Student: The target is the quinol monooxygenase YgiN from Acidobacteriaceae: MAEVRVIARAVAREDKADELKALLSGLVVPTRAEAGCVYDDLFESNLPGIFVFNELWQSQAHLDAHAASSHFKQIFGKADQILAEPLEVNLLTAVG

The starting binder is a nanobody, numbered sequentially along its chain: EVQLVESGGGLVQAGGSLRLSCVASGIIKGLNLMAWYRQPPGNERDWVATIISDPPRSADSVKGRFTVSRDNAKNTLYLQMNSLEPEDTATYYCWDIIRQIWGQGTLVTVSS

In silico complex, binder last:
Amino acid sequence: MAEVRVIARAVAREDKADELKALLSGLVVPTRAEAGCVYDDLFESNLPGIFVFNELWQSQAHLDAHAASSHFKQIFGKADQILAEPLEVNLLTAVG
Amino acid sequence: EVQLVESGGGLVQAGGSLRLSCVASGIIKGLNLMAWYRQPPGNERDWVATIISDPPRSADSVKGRFTVSRDNAKNTLYLQMNSLEPEDTATYYCWDIIRQIWGQGTLVTVSS
């Protein structure tokens, strides 16, 4: 079973960093409760308004279900409206 | 495993309208985090619109003229382009955000 490693980067619009932080923080507990979520951690960058999720999912199908979930759509639907740039998502393969 | 195929590009006169389609194939549970990008000749790819939220977000350069939508029953993403200008000439790509997959692109040429 191929695990899926994800880094997602969200950048807040001007003066929206605190609002974005609050919204994204609301995703952490529900996401960790999803089937197939190995971990989901939210970090704040030292650069203003930049937030990063570090995630591991047991499979692509689990990540797909996460993206389709009502809690993701509800919360991230609001967060997306206050981003300065499109959500950046990278799928990772370990090299070290 | 998942493939994205754009269609609907072509030659259109300025002021005209065109609708692009992006059909997803393979084992898929819907098109939930999707975007349109475009690459003008000799330039880098530019963001056009993202459909994650309702309403979707669009770049300022196309706001009011371009509308993104999807039909989950057909696993298809759409870009409705109205009031086209020569500056809209580009190859248009759909992008699956969480799967990190680009389509092959469809060329739109807007003549004056």

Where do they meet?

Tutor: The site spans a helical stretch of the target from Q60 to Q81, the following loop, and a strand carrying V89 and L91. The binder's CDR1 lies against target A67 and F72, CDR2 sits by F76 and D80, and CDR3 reaches from L63 and D64 to the strand. All structures and binding outcomes here are computed, with no experiments behind them.

Student: Is the K29Y candidate predicted to bind more tightly than the starting design?

Tutor: No, predicted binding is essentially unchanged. In CDR1, K29 has no stable partner, while tyrosine rests against target D64 and A65. That added contact brings no clear benefit, so the starting design stays.

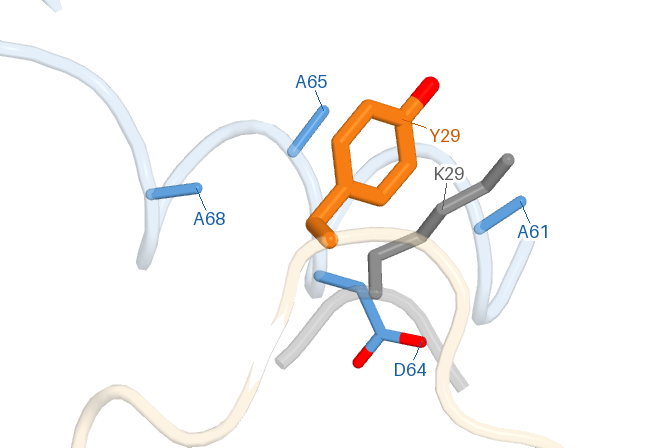
K29Y near target D64 and A65, with the old side chain gray, the new one orange and target residues blue. Each close-up shows one of several predicted models, with close polar atoms joined by dashes; the text follows the consensus of the predictions, so the two can differ.

Student: What verdict would you give L33W, I97D and I98G together?

Tutor: Unfavourable; predicted binding falls sharply. Binder L33 in CDR1 touches target A67 and F72, while in CDR3, I97 meets target V89 and I98 meets L63 and A67. The candidate has no reliable placement. Extra bulk, a charge beside nonpolar surface and a lost side chain could each contribute.

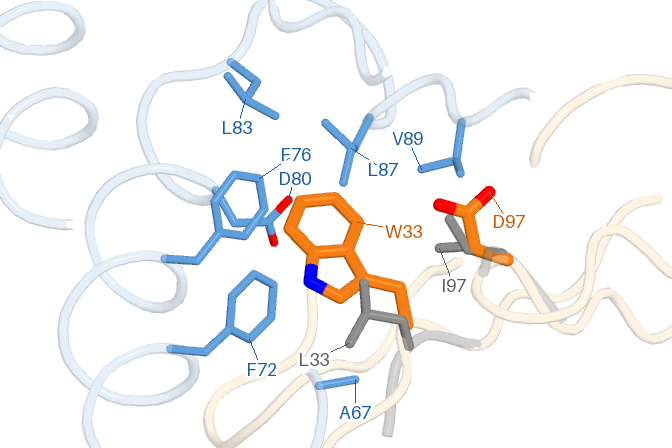
L33W and I97D overlaid on the earlier design's pose, near target A67, F72 and V89.

Student: True or false: N32E with L33K would outperform the best design so far.

Tutor: False, it is predicted to underperform badly. Binder N32 lies against target A67 and A68 and hydrogen-bonds to K73, but the candidate finds no convincing fit. Glutamate might seem to suit that lysine, yet K33 puts a charge where leucine meets nonpolar surface, a plausible cost.

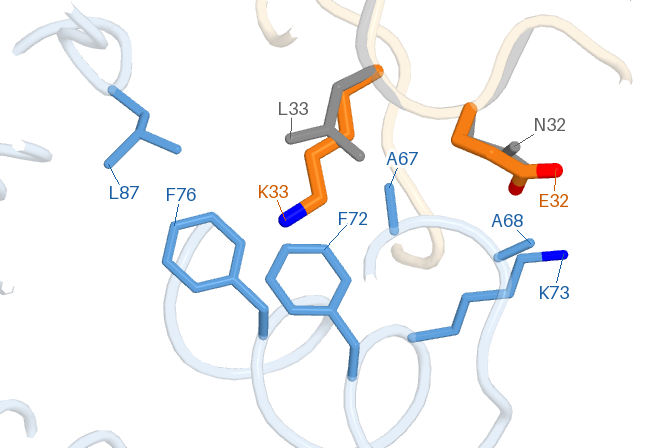
N32E and L33K overlaid on the earlier design's pose, near target A67, F72 and K73.

Student: Does R57F with I98M tighten predicted binding?

Tutor: No; modelled binding is far weaker, and the placement is uncertain. In CDR2, R57 forms a salt bridge with target D80 and hydrogen-bonds to the backbone of D80 and L83. A phenylalanine side chain can do neither, though methionine at binder position 98 may share the blame.

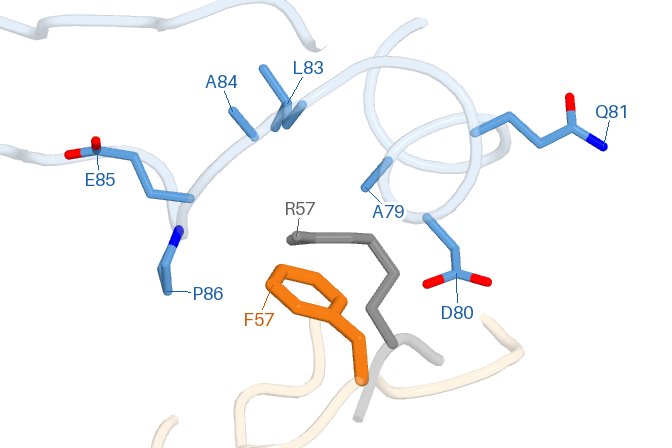
R57F near target D80, Q81 and L83.

Student: What is your verdict on L33F, R57P and R99K?

Tutor: Unfavourable; expected binding drops steeply, with no dependable arrangement to inspect. Proline cannot supply arginine's bonds around target D80, and lysine may alter the salt bridge from CDR3's R99 to target D64. Their effects cannot be separated from that of the larger binder residue 33.

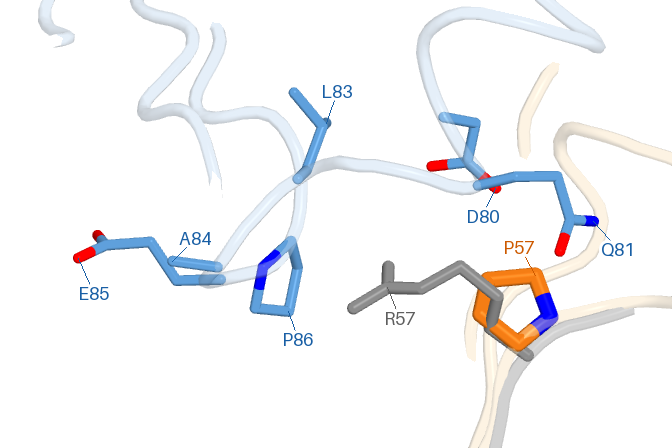
R57P overlaid on the earlier design's pose, near target D80, Q81 and L83.

Student: True or false: N32P with Q100N would beat the best design so far.

Tutor: False, it is predicted to do far worse and has no settled position. In CDR3, Q100 hydrogen-bonds to the backbone of target V89 and touches L91. Asparagine may be too short for that, while proline removes N32's amide and could distort CDR1.

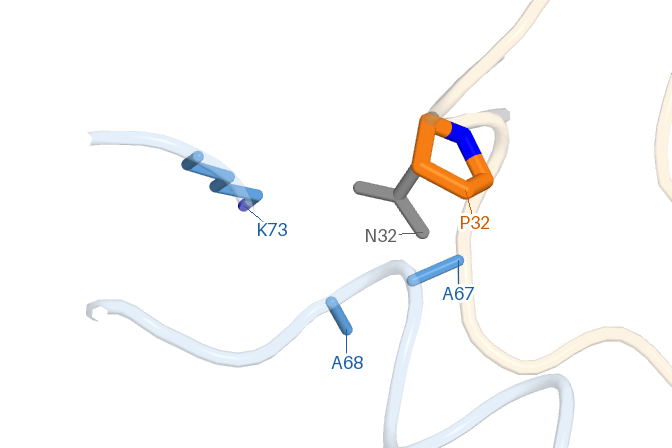
N32P overlaid on the earlier design's pose, near target A67, A68 and K73.

Student: Is N32T alone expected to bind more tightly?

Tutor: No, computed binding is about the same. Threonine touches target A68 and K73, giving up asparagine's contact with A67 and hydrogen bond to K73. That bond seems dispensable. The starting design remains the best so far.

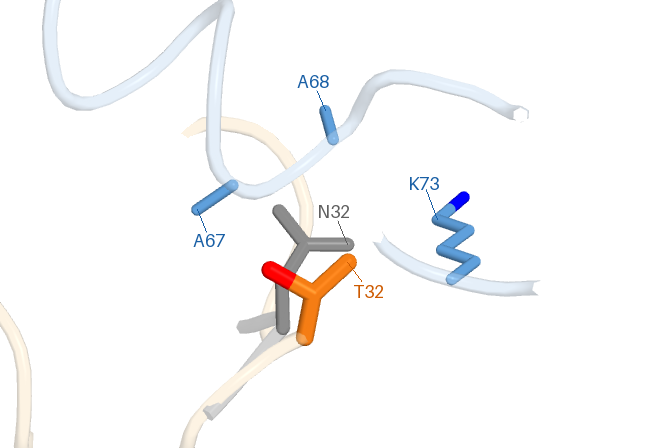
N32T beside target A67, A68 and K73.

Student: How would you judge K29Y, N32T and I98F together?

Tutor: Favourable; predicted binding goes up, and all three carry forward. Binder Y29 meets target D64 and A65, and T32 meets A67 and A68. F98 keeps isoleucine's contacts with target L63 and A67 and adds H66, F72 and V89. Since the other changes are neutral individually, the ring filling this largely nonpolar patch is the likeliest explanation, although the changes may cooperate.

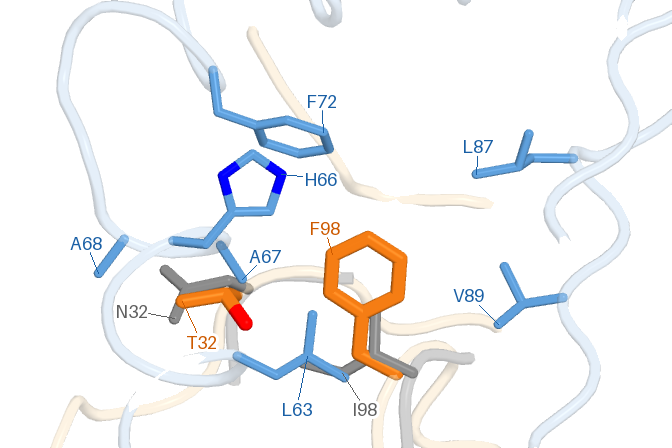
I98F and N32T with target L63, H66, A67, A68, F72 and V89.

Student: True or false: adding S53R would improve on this new design.

Tutor: False, predicted binding is far weaker. In CDR2, S53 only grazes target K73 and G77, and with arginine the binder cannot be placed reliably. A long, positive side chain may crowd the helix or be repelled by that lysine.

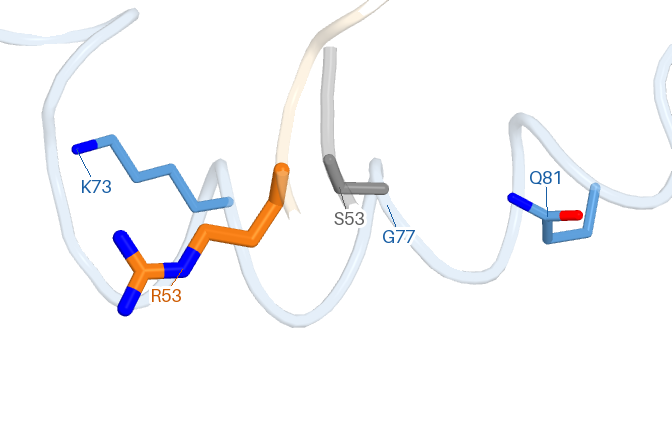
S53R near target K73, G77 and Q81.

Student: Does L33F alone give tighter modelled binding than the best design so far?

Tutor: No; modelled binding is weaker, so leucine stays. It touches target A67 and F72, whereas phenylalanine touches only F72. The ring suits the nonpolar chemistry, but perhaps cannot settle among its present neighbours.

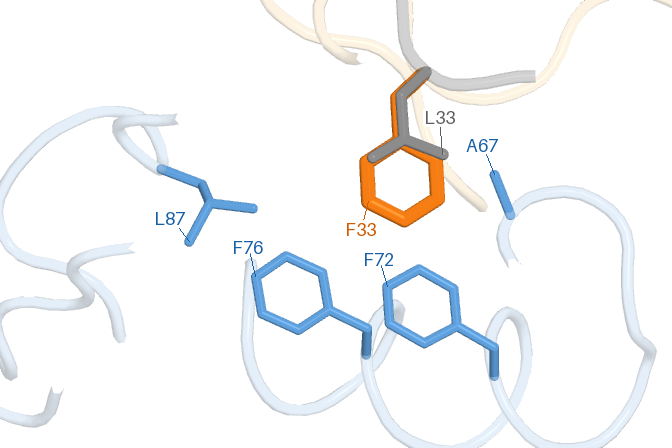
L33F with target A67, F72, F76 and L87.

Student: What verdict does I97L get?

Tutor: Unfavourable; computed binding goes down. Isoleucine rests on target V89, while leucine merely brushes L87 and V89. Elsewhere, binder S53 gains hydrogen bonds to target D80 and Q81, and binder R57 loses contact with Q81. The two side chains are the same size, so where they branch may matter.

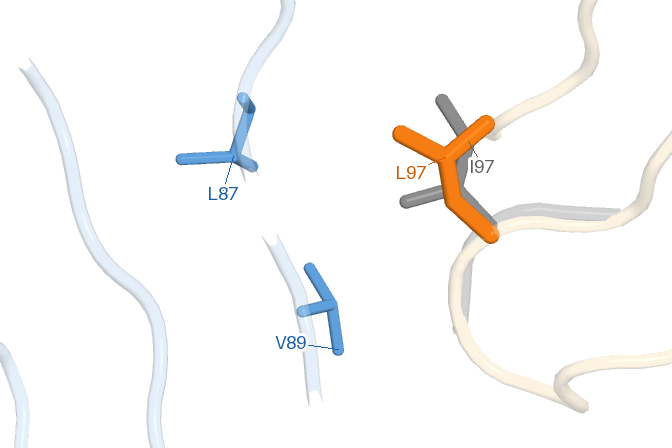
I97L beside target L87 and V89.

Student: True or false: Y29H with R57N would outperform the best design so far.

Tutor: False, it is expected to underperform. Histidine keeps tyrosine's contacts with target D64 and A65. Asparagine still touches target Q81 and bonds to the D80 backbone, but loses arginine's packing against D80 and its bond to the L83 backbone. Lost reach may outweigh any relief from removing a positive charge near target R13.

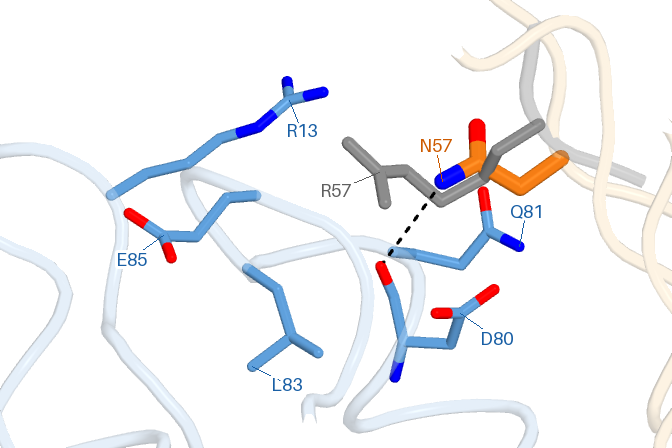
R57N with target R13, D80, Q81 and L83.

Student: Is the candidate with D54E and I97V predicted to bind more tightly?

Tutor: Yes, predicted binding is tighter, and both changes are kept. Neither acid at CDR2 position 54 makes a lasting target contact, and valine touches target V89 as isoleucine does. Binder I52 gains target F72 and K73 but leaves D80, while binder L33 loses F72. This suggests repacking, but the contacts do not clearly explain the gain or single out either change.

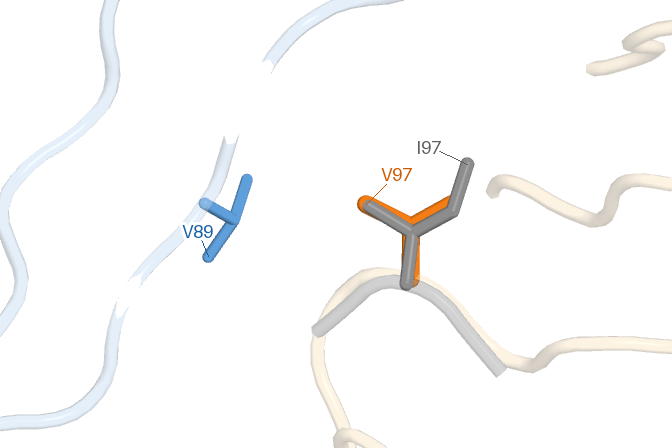
I97V beside target V89.

Student: What is the verdict on L33F in this background?

Tutor: Favourable; modelled binding rises, and F33 carries forward. Here leucine touches only target F76, while phenylalanine reaches F72, F76 and L87. Binder I52 also regains target D80, and binder S53 hydrogen-bonds to the backbone of target K73. The same change hurts without D54E and I97V, so context matters. Perhaps the smaller V97 leaves room for the ring to join this hydrophobic cluster.

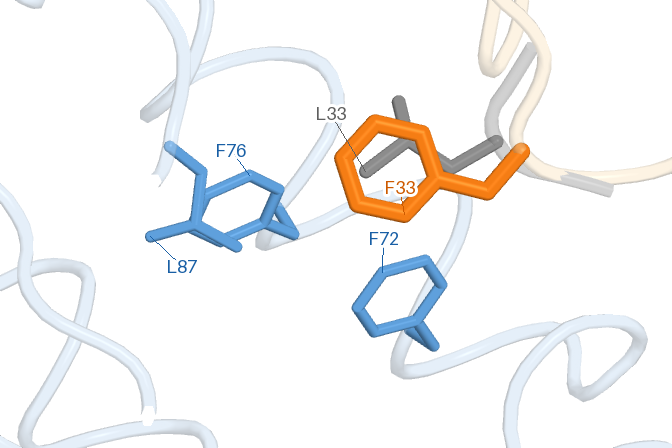
L33F with target F72, F76 and L87.

Student: True or false: F33L with I52V would do better still.

Tutor: False, it is predicted to underperform. Leucine loses target F72 and only skims F76 and L87. In CDR2, valine keeps target F76, G77 and D80 but loses F72 and K73. Both smaller side chains seem to underfill the same patch, though undoing L33F could explain the drop by itself.

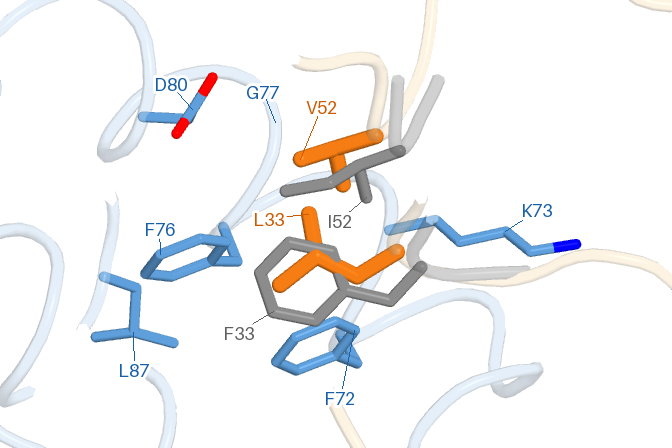
F33L and I52V with target F72, K73, F76 and L87.

Student: Does F98L strengthen predicted binding?

Tutor: No; predicted binding is much weaker. Leucine keeps target L63 and A67 but loses F72, V89 and a backbone hydrogen bond with Q60. Binder S53's bond to target K73 also disappears. This single change suggests that being hydrophobic is not enough here, and that the ring's breadth helps span helix and strand.

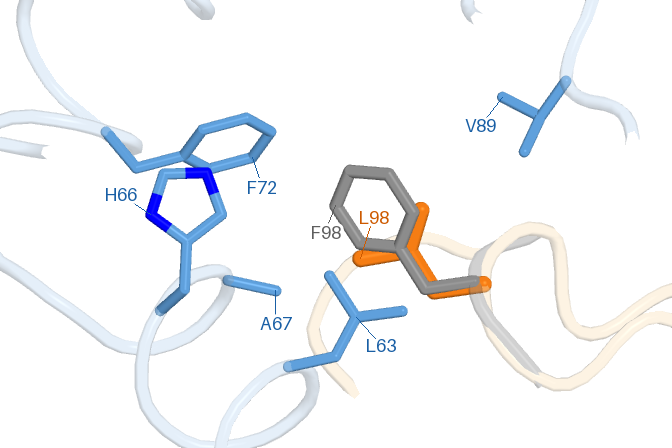
F98L with target L63, A67, F72 and V89.

Student: How would you judge F33M with F98L?

Tutor: Unfavourable; computed binding falls a long way. Binder M33 touches target A67 and F72, missing F76 and L87, and binder L98 retains only L63. Binder P55 gains packing against target Q81, but the S53 hydrogen bond to target K73 and the R57 salt bridge to target D80 are lost. Flexible nonpolar chains appear to be poor substitutes for this pair of rings.

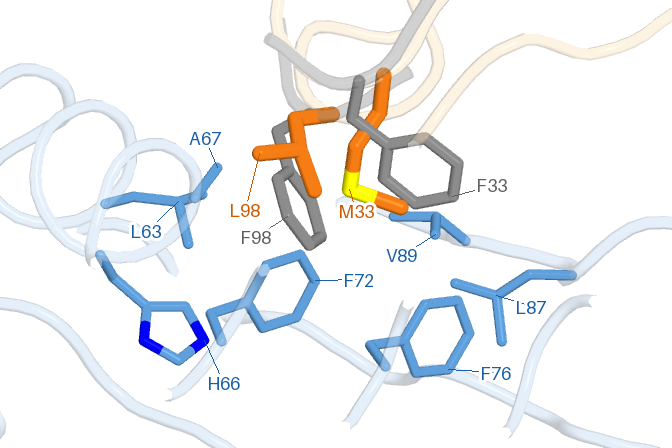
F33M and F98L with target L63, A67, F72, F76 and L87.

Student: True or false: F33L with R99N would beat the best design so far.

Tutor: False, it is expected to fare far worse, with no trustworthy placement. It gives up the ring against target F72, F76 and L87, and neutral asparagine cannot replace arginine's salt bridge to target D64. Both losses may contribute.

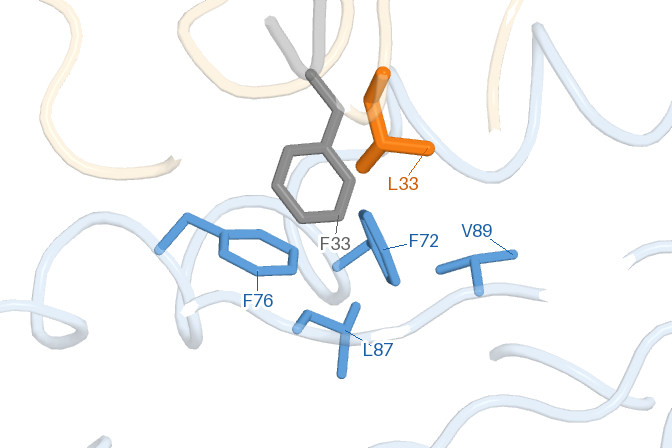
F33L near target F72, F76, L87 and V89.

Student: Which design comes out best overall?

Tutor: The one carrying K29Y, N32T, L33F, D54E, I97V and I98F, which has a confidently modelled interface and is predicted to bind far better than the start: EVQLVESGGGLVQAGGSLRLSCVASGIIYGLTFMAWYRQPPGNERDWVATIISEPPRSADSVKGRFTVSRDNAKNTLYLQMNSLEPEDTATYYCWDVFRQIWGQGTLVTVSS

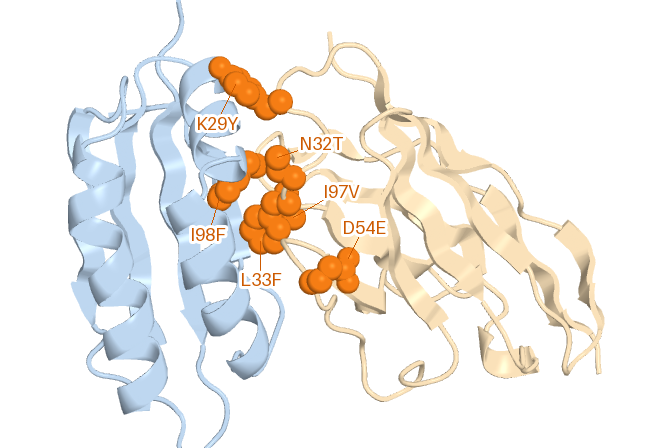
The whole final complex, with the target pale blue, the binder pale orange and side chains that differ from the start as orange spheres.

Student: So what does this target want from a binder?

Tutor: The predictions favour an aromatic core, with binder F98 against target L63, A67, F72 and V89, and binder F33 against F72, F76 and L87. Branched nonpolar residues, I52 and V97, flank those rings, and F33 helps only once V97 and E54 are present.

Around that core, the favoured design keeps long polar side chains: binder R57 and R99 pair with target D80 and D64, and binder Q100 bonds to the backbone of target V89. Their individual importance is less certain, since each is changed only alongside others. Binder position 29 accepts lysine or tyrosine, and 32 accepts asparagine or threonine.

The predictions argue against leucine at binder positions 97 and 98, arginine in place of the small S53 and, more tentatively, charges in the core or prolines at 32 and 57. Above all, they favour covering the target's nonpolar patch with rings that fit their neighbours, while preserving the salt bridges on either side.